The target was a DUF305 domain-containing protein from Candidatus Saccharibacteria, possibly a single domain of it.

Target sequence: MMDHSAMGMMDEMAGMNSALEGKTGDEFDKAFIEQMIMHHQSAIDMAVPGEKNAQHQELKDLTKAVVSAQTQEIKQMKQWQKDWVYEN

Starting minibinder sequence: SSSSSSSSSSRRRKAIMKMLDQFAKRMKILIKIMLVDLEGVSDEEVEEALEKVDENSEEIKKLIEKSDEN

The predicted pose of the binder on its target:
Amino acid sequence: MMDHSAMGMMDEMAGMNSALEGKTGDEFDKAFIEQMIMHHQSAIDMAVPGEKNAQHQELKDLTKAVVSAQTQEIKQMKQWQKDWVYEN
Amino acid sequence: SSSSSSSSSSRRRKAIMKMLDQFAKRMKILIKIMLVDLEGVSDEEVEEALEKVDENSEEIKKLIEKSDEN
């Protein structure tokens, strides 16, 4: 059986499809960014144990790179929320 | 005062597509990292998980395209 963490991530991507279906314009953009932030955070949470438990340095380095990139993307998406939807 | 909103919407679509593509690529990397050291996970199971990420990504791209008025 696959690890529950990996299966959870795949299910979250399928859930993203359902959350976006039928939305357009600003409603779509808002929902997309909210879902992406959530899924980015989930990926980071999964990667932290993988970094500590991996035996091979190459895998630890890849995990660190993923965490760093995802963290920066969360910051960018939070700025988009302010710029695109909530600016008044 | 701001520029044309139609140019802004096109930039949003491109940004969203790029974000999704990058996320899907990174998800595949994490899946490989998580499954490489697990007993009882076959190469076929790993490939199936990677294909599923690609399939979900393509479905979401279709929704992004449909979010534009036609």

All structures and binding outcomes below were predicted computationally, and none has been measured.

## Mutant 1

I31Y with S67I appeared to impair predicted binding, leaving the starting design as the incumbent. Binder I31 had only grazed target M10, whereas the tyrosine lay against target A6, M9 and M46. The isoleucine at 67 kept the serine's contact with target F28 and added T24. Binder L35 lost target M2, but the contacts offered no clear explanation.

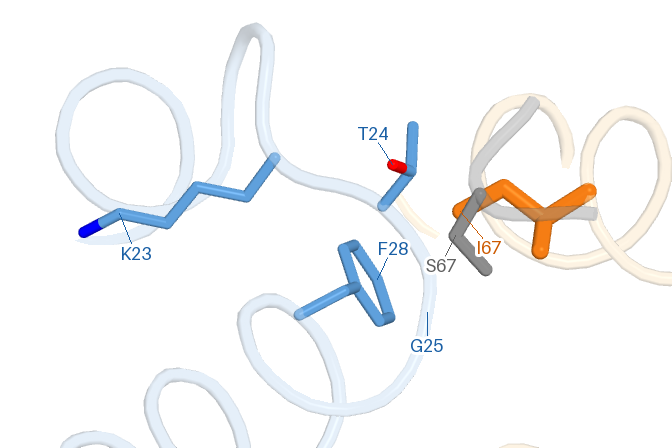
Binder change S67I near target T24, G25 and F28, with the old side chain gray, the new one orange and target residues blue. The close-ups each come from a single predicted structure, whose polar contacts are dashed; only those that persist from model to model count as bonds in the text.

## Mutant 2

Predicted binding by the I16V/L30Y/E59T/I60Q mutant trailed that of the incumbent. Binder Y30 met the same target residues as the leucine, while T59 and Q60 engaged target N17, the glutamine giving up target M16. The smaller V16 traded target D29 and W84 for W80. Nearby, binder R12 lost its salt bridges to target D26 and D29, a possible source of the decline.

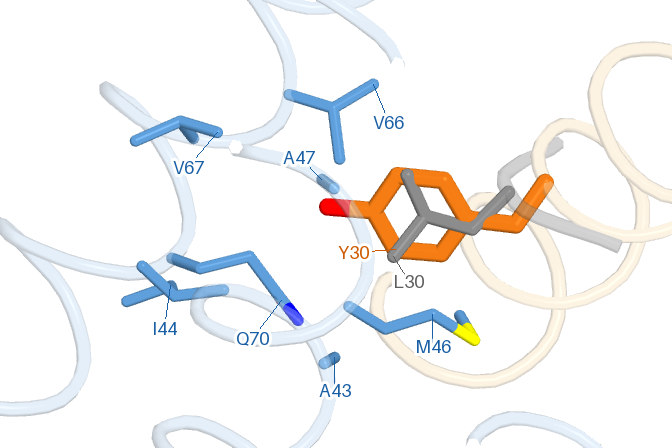
L30Y near target A43, M46, A47 and V66.

## Mutant 3

When I16M and V41Y were applied, predicted binding went up, and this mutant became the incumbent. Binder M16 retained target F32 and W84 and exchanged D29 for F28. A flexible, nonpolar methionine plausibly suited this aromatic cluster. Loop residue Y41 made no lasting contact, which pointed toward position 16 without isolating it.

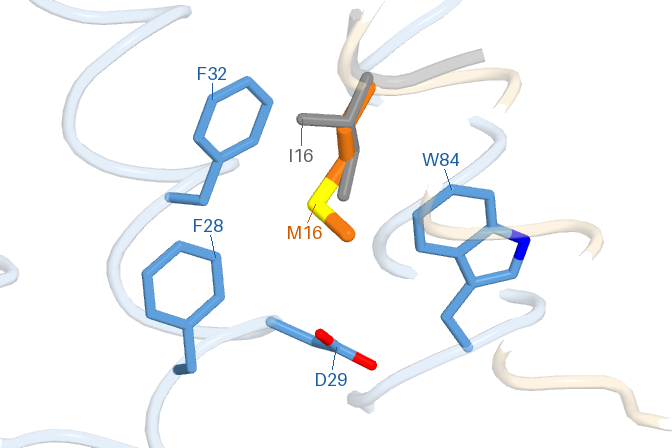
I16M among target F28, D29, F32 and W84.

## Mutant 4

Per the model, I33M with S57V probably left recognition of the target intact, and the incumbent stood. Binder position 33 shifted from target L62 to L59, swapping one leucine partner for another. V57, like the serine, merely brushed target M13.

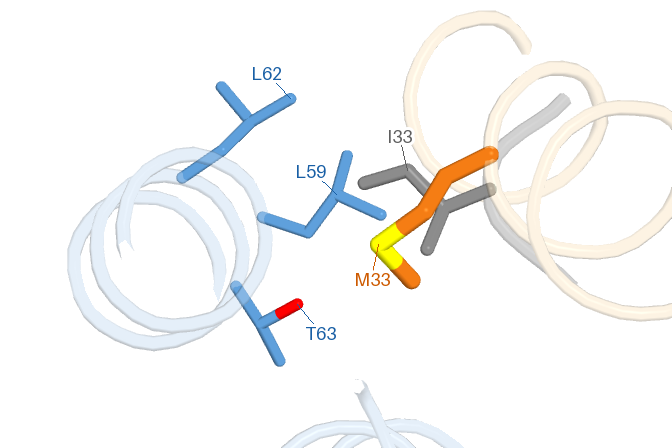
I33M beside target L59, L62 and T63.

## Mutant 5

Together, F23I, I31W, E39D and I64K appeared to impair predicted binding severely. Binder F23 had rested against target M13, M36, H39, H40 and Q70, and I64 against F28 and F32, while I31 and E39 were peripheral. The mutant could not be placed reliably on the target, so its contacts were unknown. Removing a central ring or putting a charge into a nonpolar patch could each have contributed.

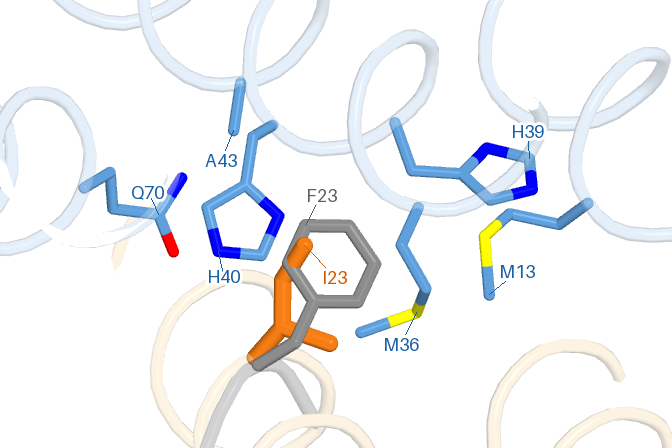
F23I with target M13, M36, H39, H40 and Q70.

## Mutant 6

Computed binding by the R12K/M34V/Y41A/A49V mutant resembled that of the incumbent, which was retained. Binder K12 still touched target W84 but lacked the arginine's hydrogen bond to that residue's backbone and its salt bridges to D26 and D29. V34 lost target A6, V49 stayed on M10, and position 41 remained unengaged. Binder L38 gained target N53, though the contacts did not show why the losses were tolerated.

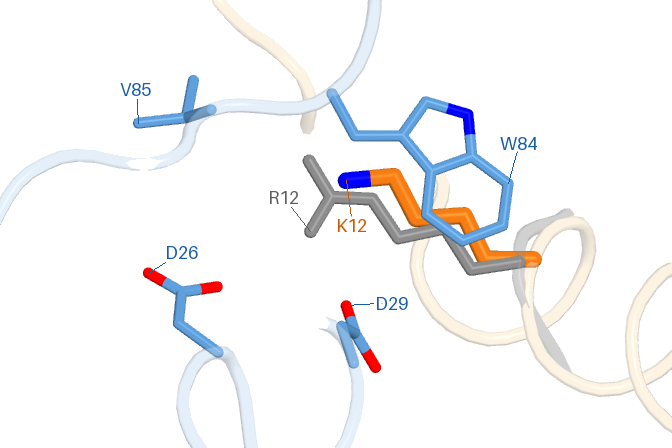
R12K near target D26, D29 and W84.

## Mutant 7

With A15M and R26S applied, predicted binding stayed flat, and the incumbent was kept. Binder position 15 met target W80 as either residue. The short S26 retained target Q70 but gave up V66, A69 and the salt bridge to E73. Either that bridge contributed little, or gains such as a hydrogen bond from binder S8 to target E87 offset it.

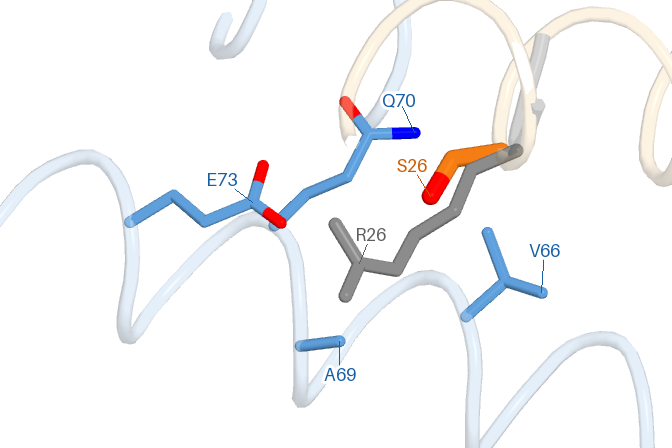
R26S facing target V66, A69, Q70 and E73.

## Mutant 8

Per the model, F23I with E39D probably impaired recognition of the target. Binder I23 kept target M36, H39 and H40 but no longer reached M13 or Q70. Position 39 stayed marginal, so the missing ring was the likelier cause. The milder decline than in mutant 5 suggested that I31W, I64K or both had added to the damage there.

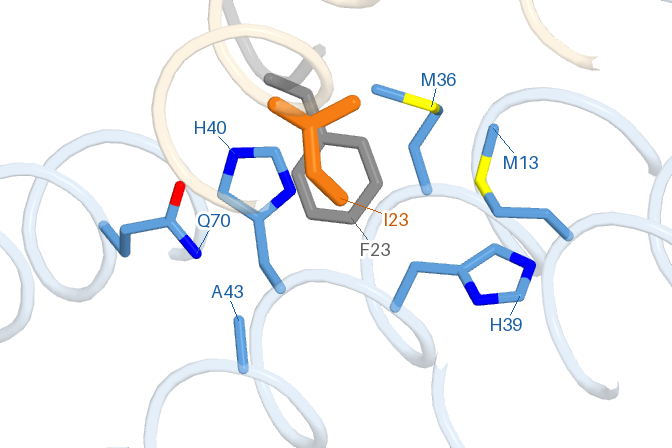
F23I beside target M13, M36, H39, H40 and Q70.

## Mutant 9

S8K with M19T appeared to improve predicted binding, and both changes passed into a new incumbent. Binder K8 formed a salt bridge with target D26 where serine had no stable partner, and R12 gained a hydrogen bond to target N88. T19 kept only W80 of the methionine's target partners, losing M36, E73, Q76 and M77. Added positive charge beside an acidic patch may have outweighed that lost packing.

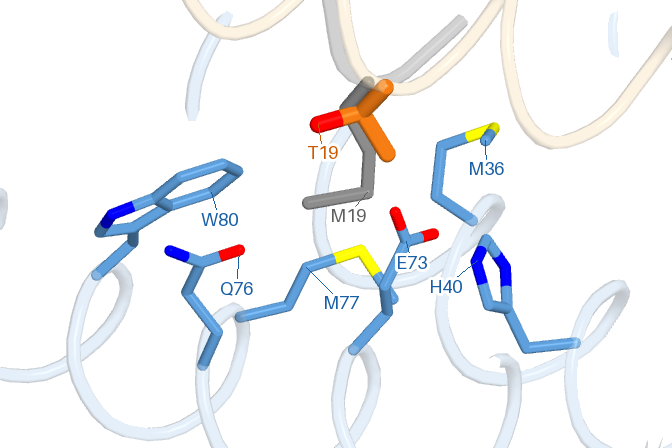
M19T near target M36, E73, Q76, M77 and W80.

## Mutant 10

Modelled binding by the R12K/E39M/Y41E/A49V mutant fell below that of the incumbent. Binder K12 kept salt bridges to target D29 and E87 but lost the arginine's links to D26, N88 and the W84 backbone; K8 also lost D26. M39 removed a like-charge encounter with target D3, E41 moved from target M2 and D3 to M1, and V49 settled against M2 and M10. The thinner polar network may have mattered, although mutant 6 had tolerated R12K in another background.

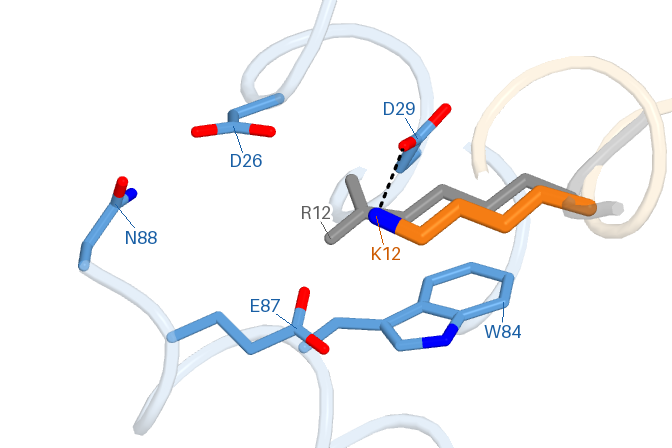
R12K with target D26, D29, W84, E87 and N88.

## Mutant 11

When Y41K and S67L were introduced, predicted binding dropped sharply. Binder Y41, which by now touched target M2 and hydrogen-bonded to the D3 backbone, gave way to an unengaged lysine. L67 kept target F28 and added T24 but lost the serine's backbone hydrogen bond to G25. Together with mutant 1, this hinted that bulk at 67 fitted poorly against the target loop, though neither isolated the change.

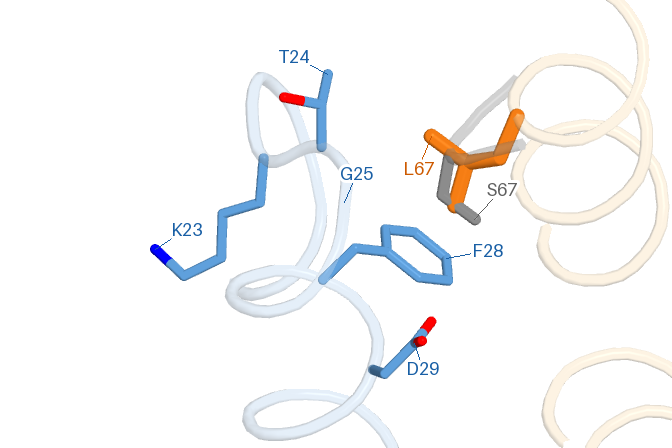
S67L beside target T24, G25 and F28.

## Mutant 12

Per the model, S5L, T19M, M27L and E39M together probably enhanced recognition, and this mutant became the incumbent. The restored binder M19 spanned target H40, E73, M77 and W80, where threonine had touched only W80. L27 shifted from target M9 to E12 and M13, M39 removed the acid beside target D3, and L5 remained unengaged. Binder Q22 also gained a hydrogen bond to target E73. Fuller packing and reduced repulsion were both plausible contributors.

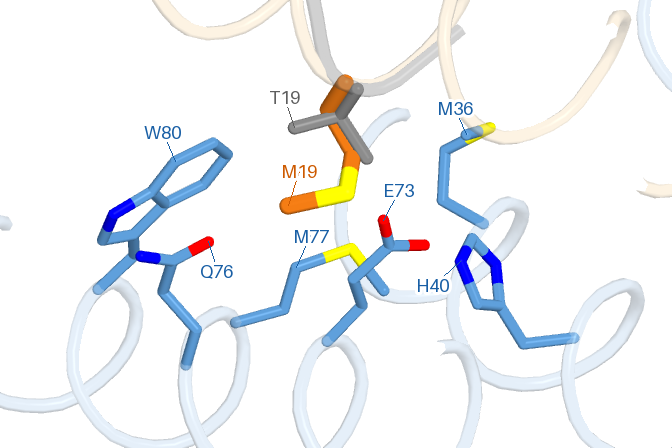
T19M among target H40, E73, M77 and W80.

## Mutant 13

R12N with M19A appeared to weaken predicted binding greatly. The neutral binder N12 made a hydrogen bond to target D29, in place of the arginine's network with D26, D29, E87, W84 and N88. A19 reached only target W80. Because a small residue at 19 had been compatible with improvement in mutant 9, the lost charge and reach at 12 seemed the stronger suspect.

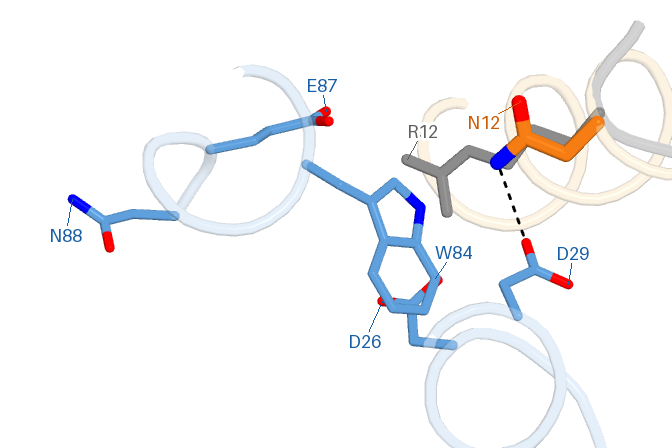
R12N near target D26, D29, W84, E87 and N88.

## Mutant 14

Predicted binding by the M16I/R26K/L35W/L38M mutant trailed that of the incumbent. Binder K26 preserved the arginine's contacts, including the salt bridge to target E73. I16 exchanged target F28 for D29 and W84, W35 lost the leucine's hold on A6 and M9, and M38 kept P49 but lost G50, N53 and A54. These altered nonpolar contacts seemed more likely causes than the conservative lysine.

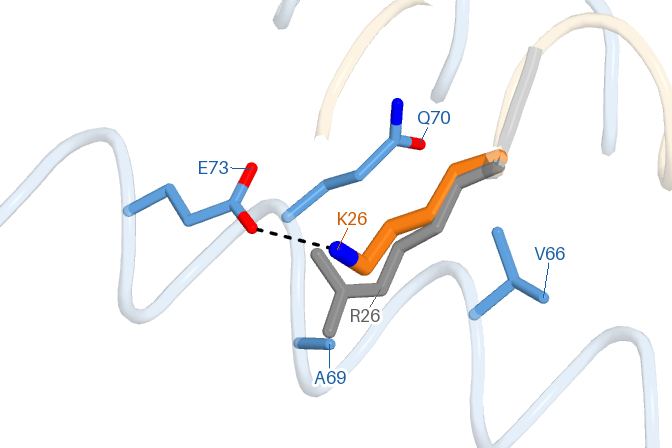
R26K facing target V66, A69, Q70 and E73.

## Mutant 15

With K8R, A15P, L27I and N56Q applied, predicted binding went down steeply. Binder R8 lost the lysine's contacts with target E87 and N88, and I27 moved from target E12 and M13 to M9. Q56 kept target M13 and gained A14 and hydrogen bonding to N17. P15 still touched target W80, but proline lacks a backbone amide hydrogen and may have disturbed the first helix near R12.

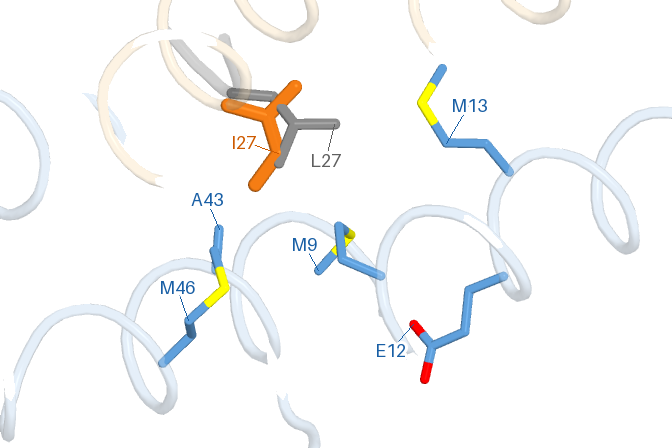
L27I near target M9, E12 and M13.

## Mutant 16

Per the model, F23W with I60L probably impaired recognition substantially. Binder W23 retained target M13, M36, H39 and H40 but lost A43, while L60 kept M16 and N17 but lost L20 and F32. The larger ring may have fitted poorly, or leucine's different branching may have left the nonpolar patch underfilled.

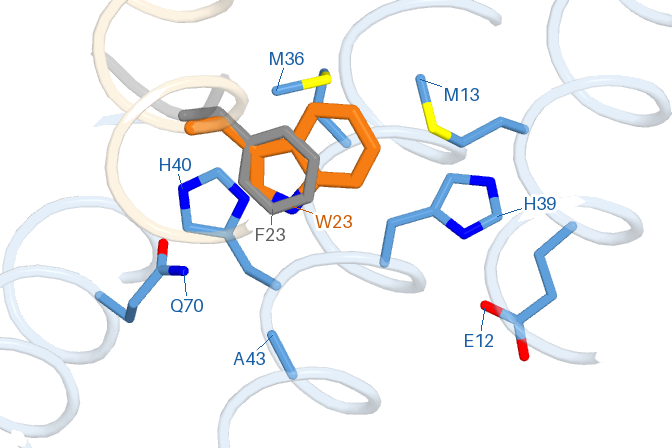
F23W among target M13, M36, H39, H40 and A43.

## The final design

Mutant 12 was the best overall and was predicted to bind far better than the starting design, with a confidently modelled interface. It carried S5L, S8K, I16M, M27L, E39M and V41Y, with position 19 back to methionine.

Final sequence: SSSSLSSKSSRRRKAMMKMLDQFAKRLKILIKIMLVDLMGYSDEEVEEALEKVDENSEEIKKLIEKSDEN

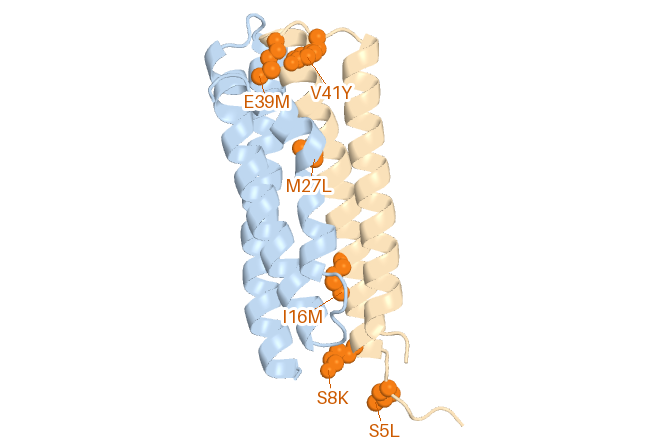
The whole final complex, with the target pale blue, the binder pale orange and side chains differing from the start as orange spheres.

The predictions favored a binder whose first helix presented positive charge at one end and fitted nonpolar residues along its length. Binder R12 engaged target D26, D29 and E87, supported by K8. Methionine suited position 16 against target F28 and F32, and 19 against M77 and W80. Phenylalanine was favored at 23, between target M13, M36, H39 and H40, with leucines at 27, 30, 35 and 38 extending the interface. On the second helix, I60 and I64 covered target F32, and the small S67 lay beside G25.

Binder positions 26 and 33 seemed more permissive. Although changes were never tested singly, the predictions argued against a short neutral residue at 12, proline at 15, isoleucine or tryptophan at 23, and bulky side chains at 35 or 67, and more tentatively against an acid at 39 or lysine at 64.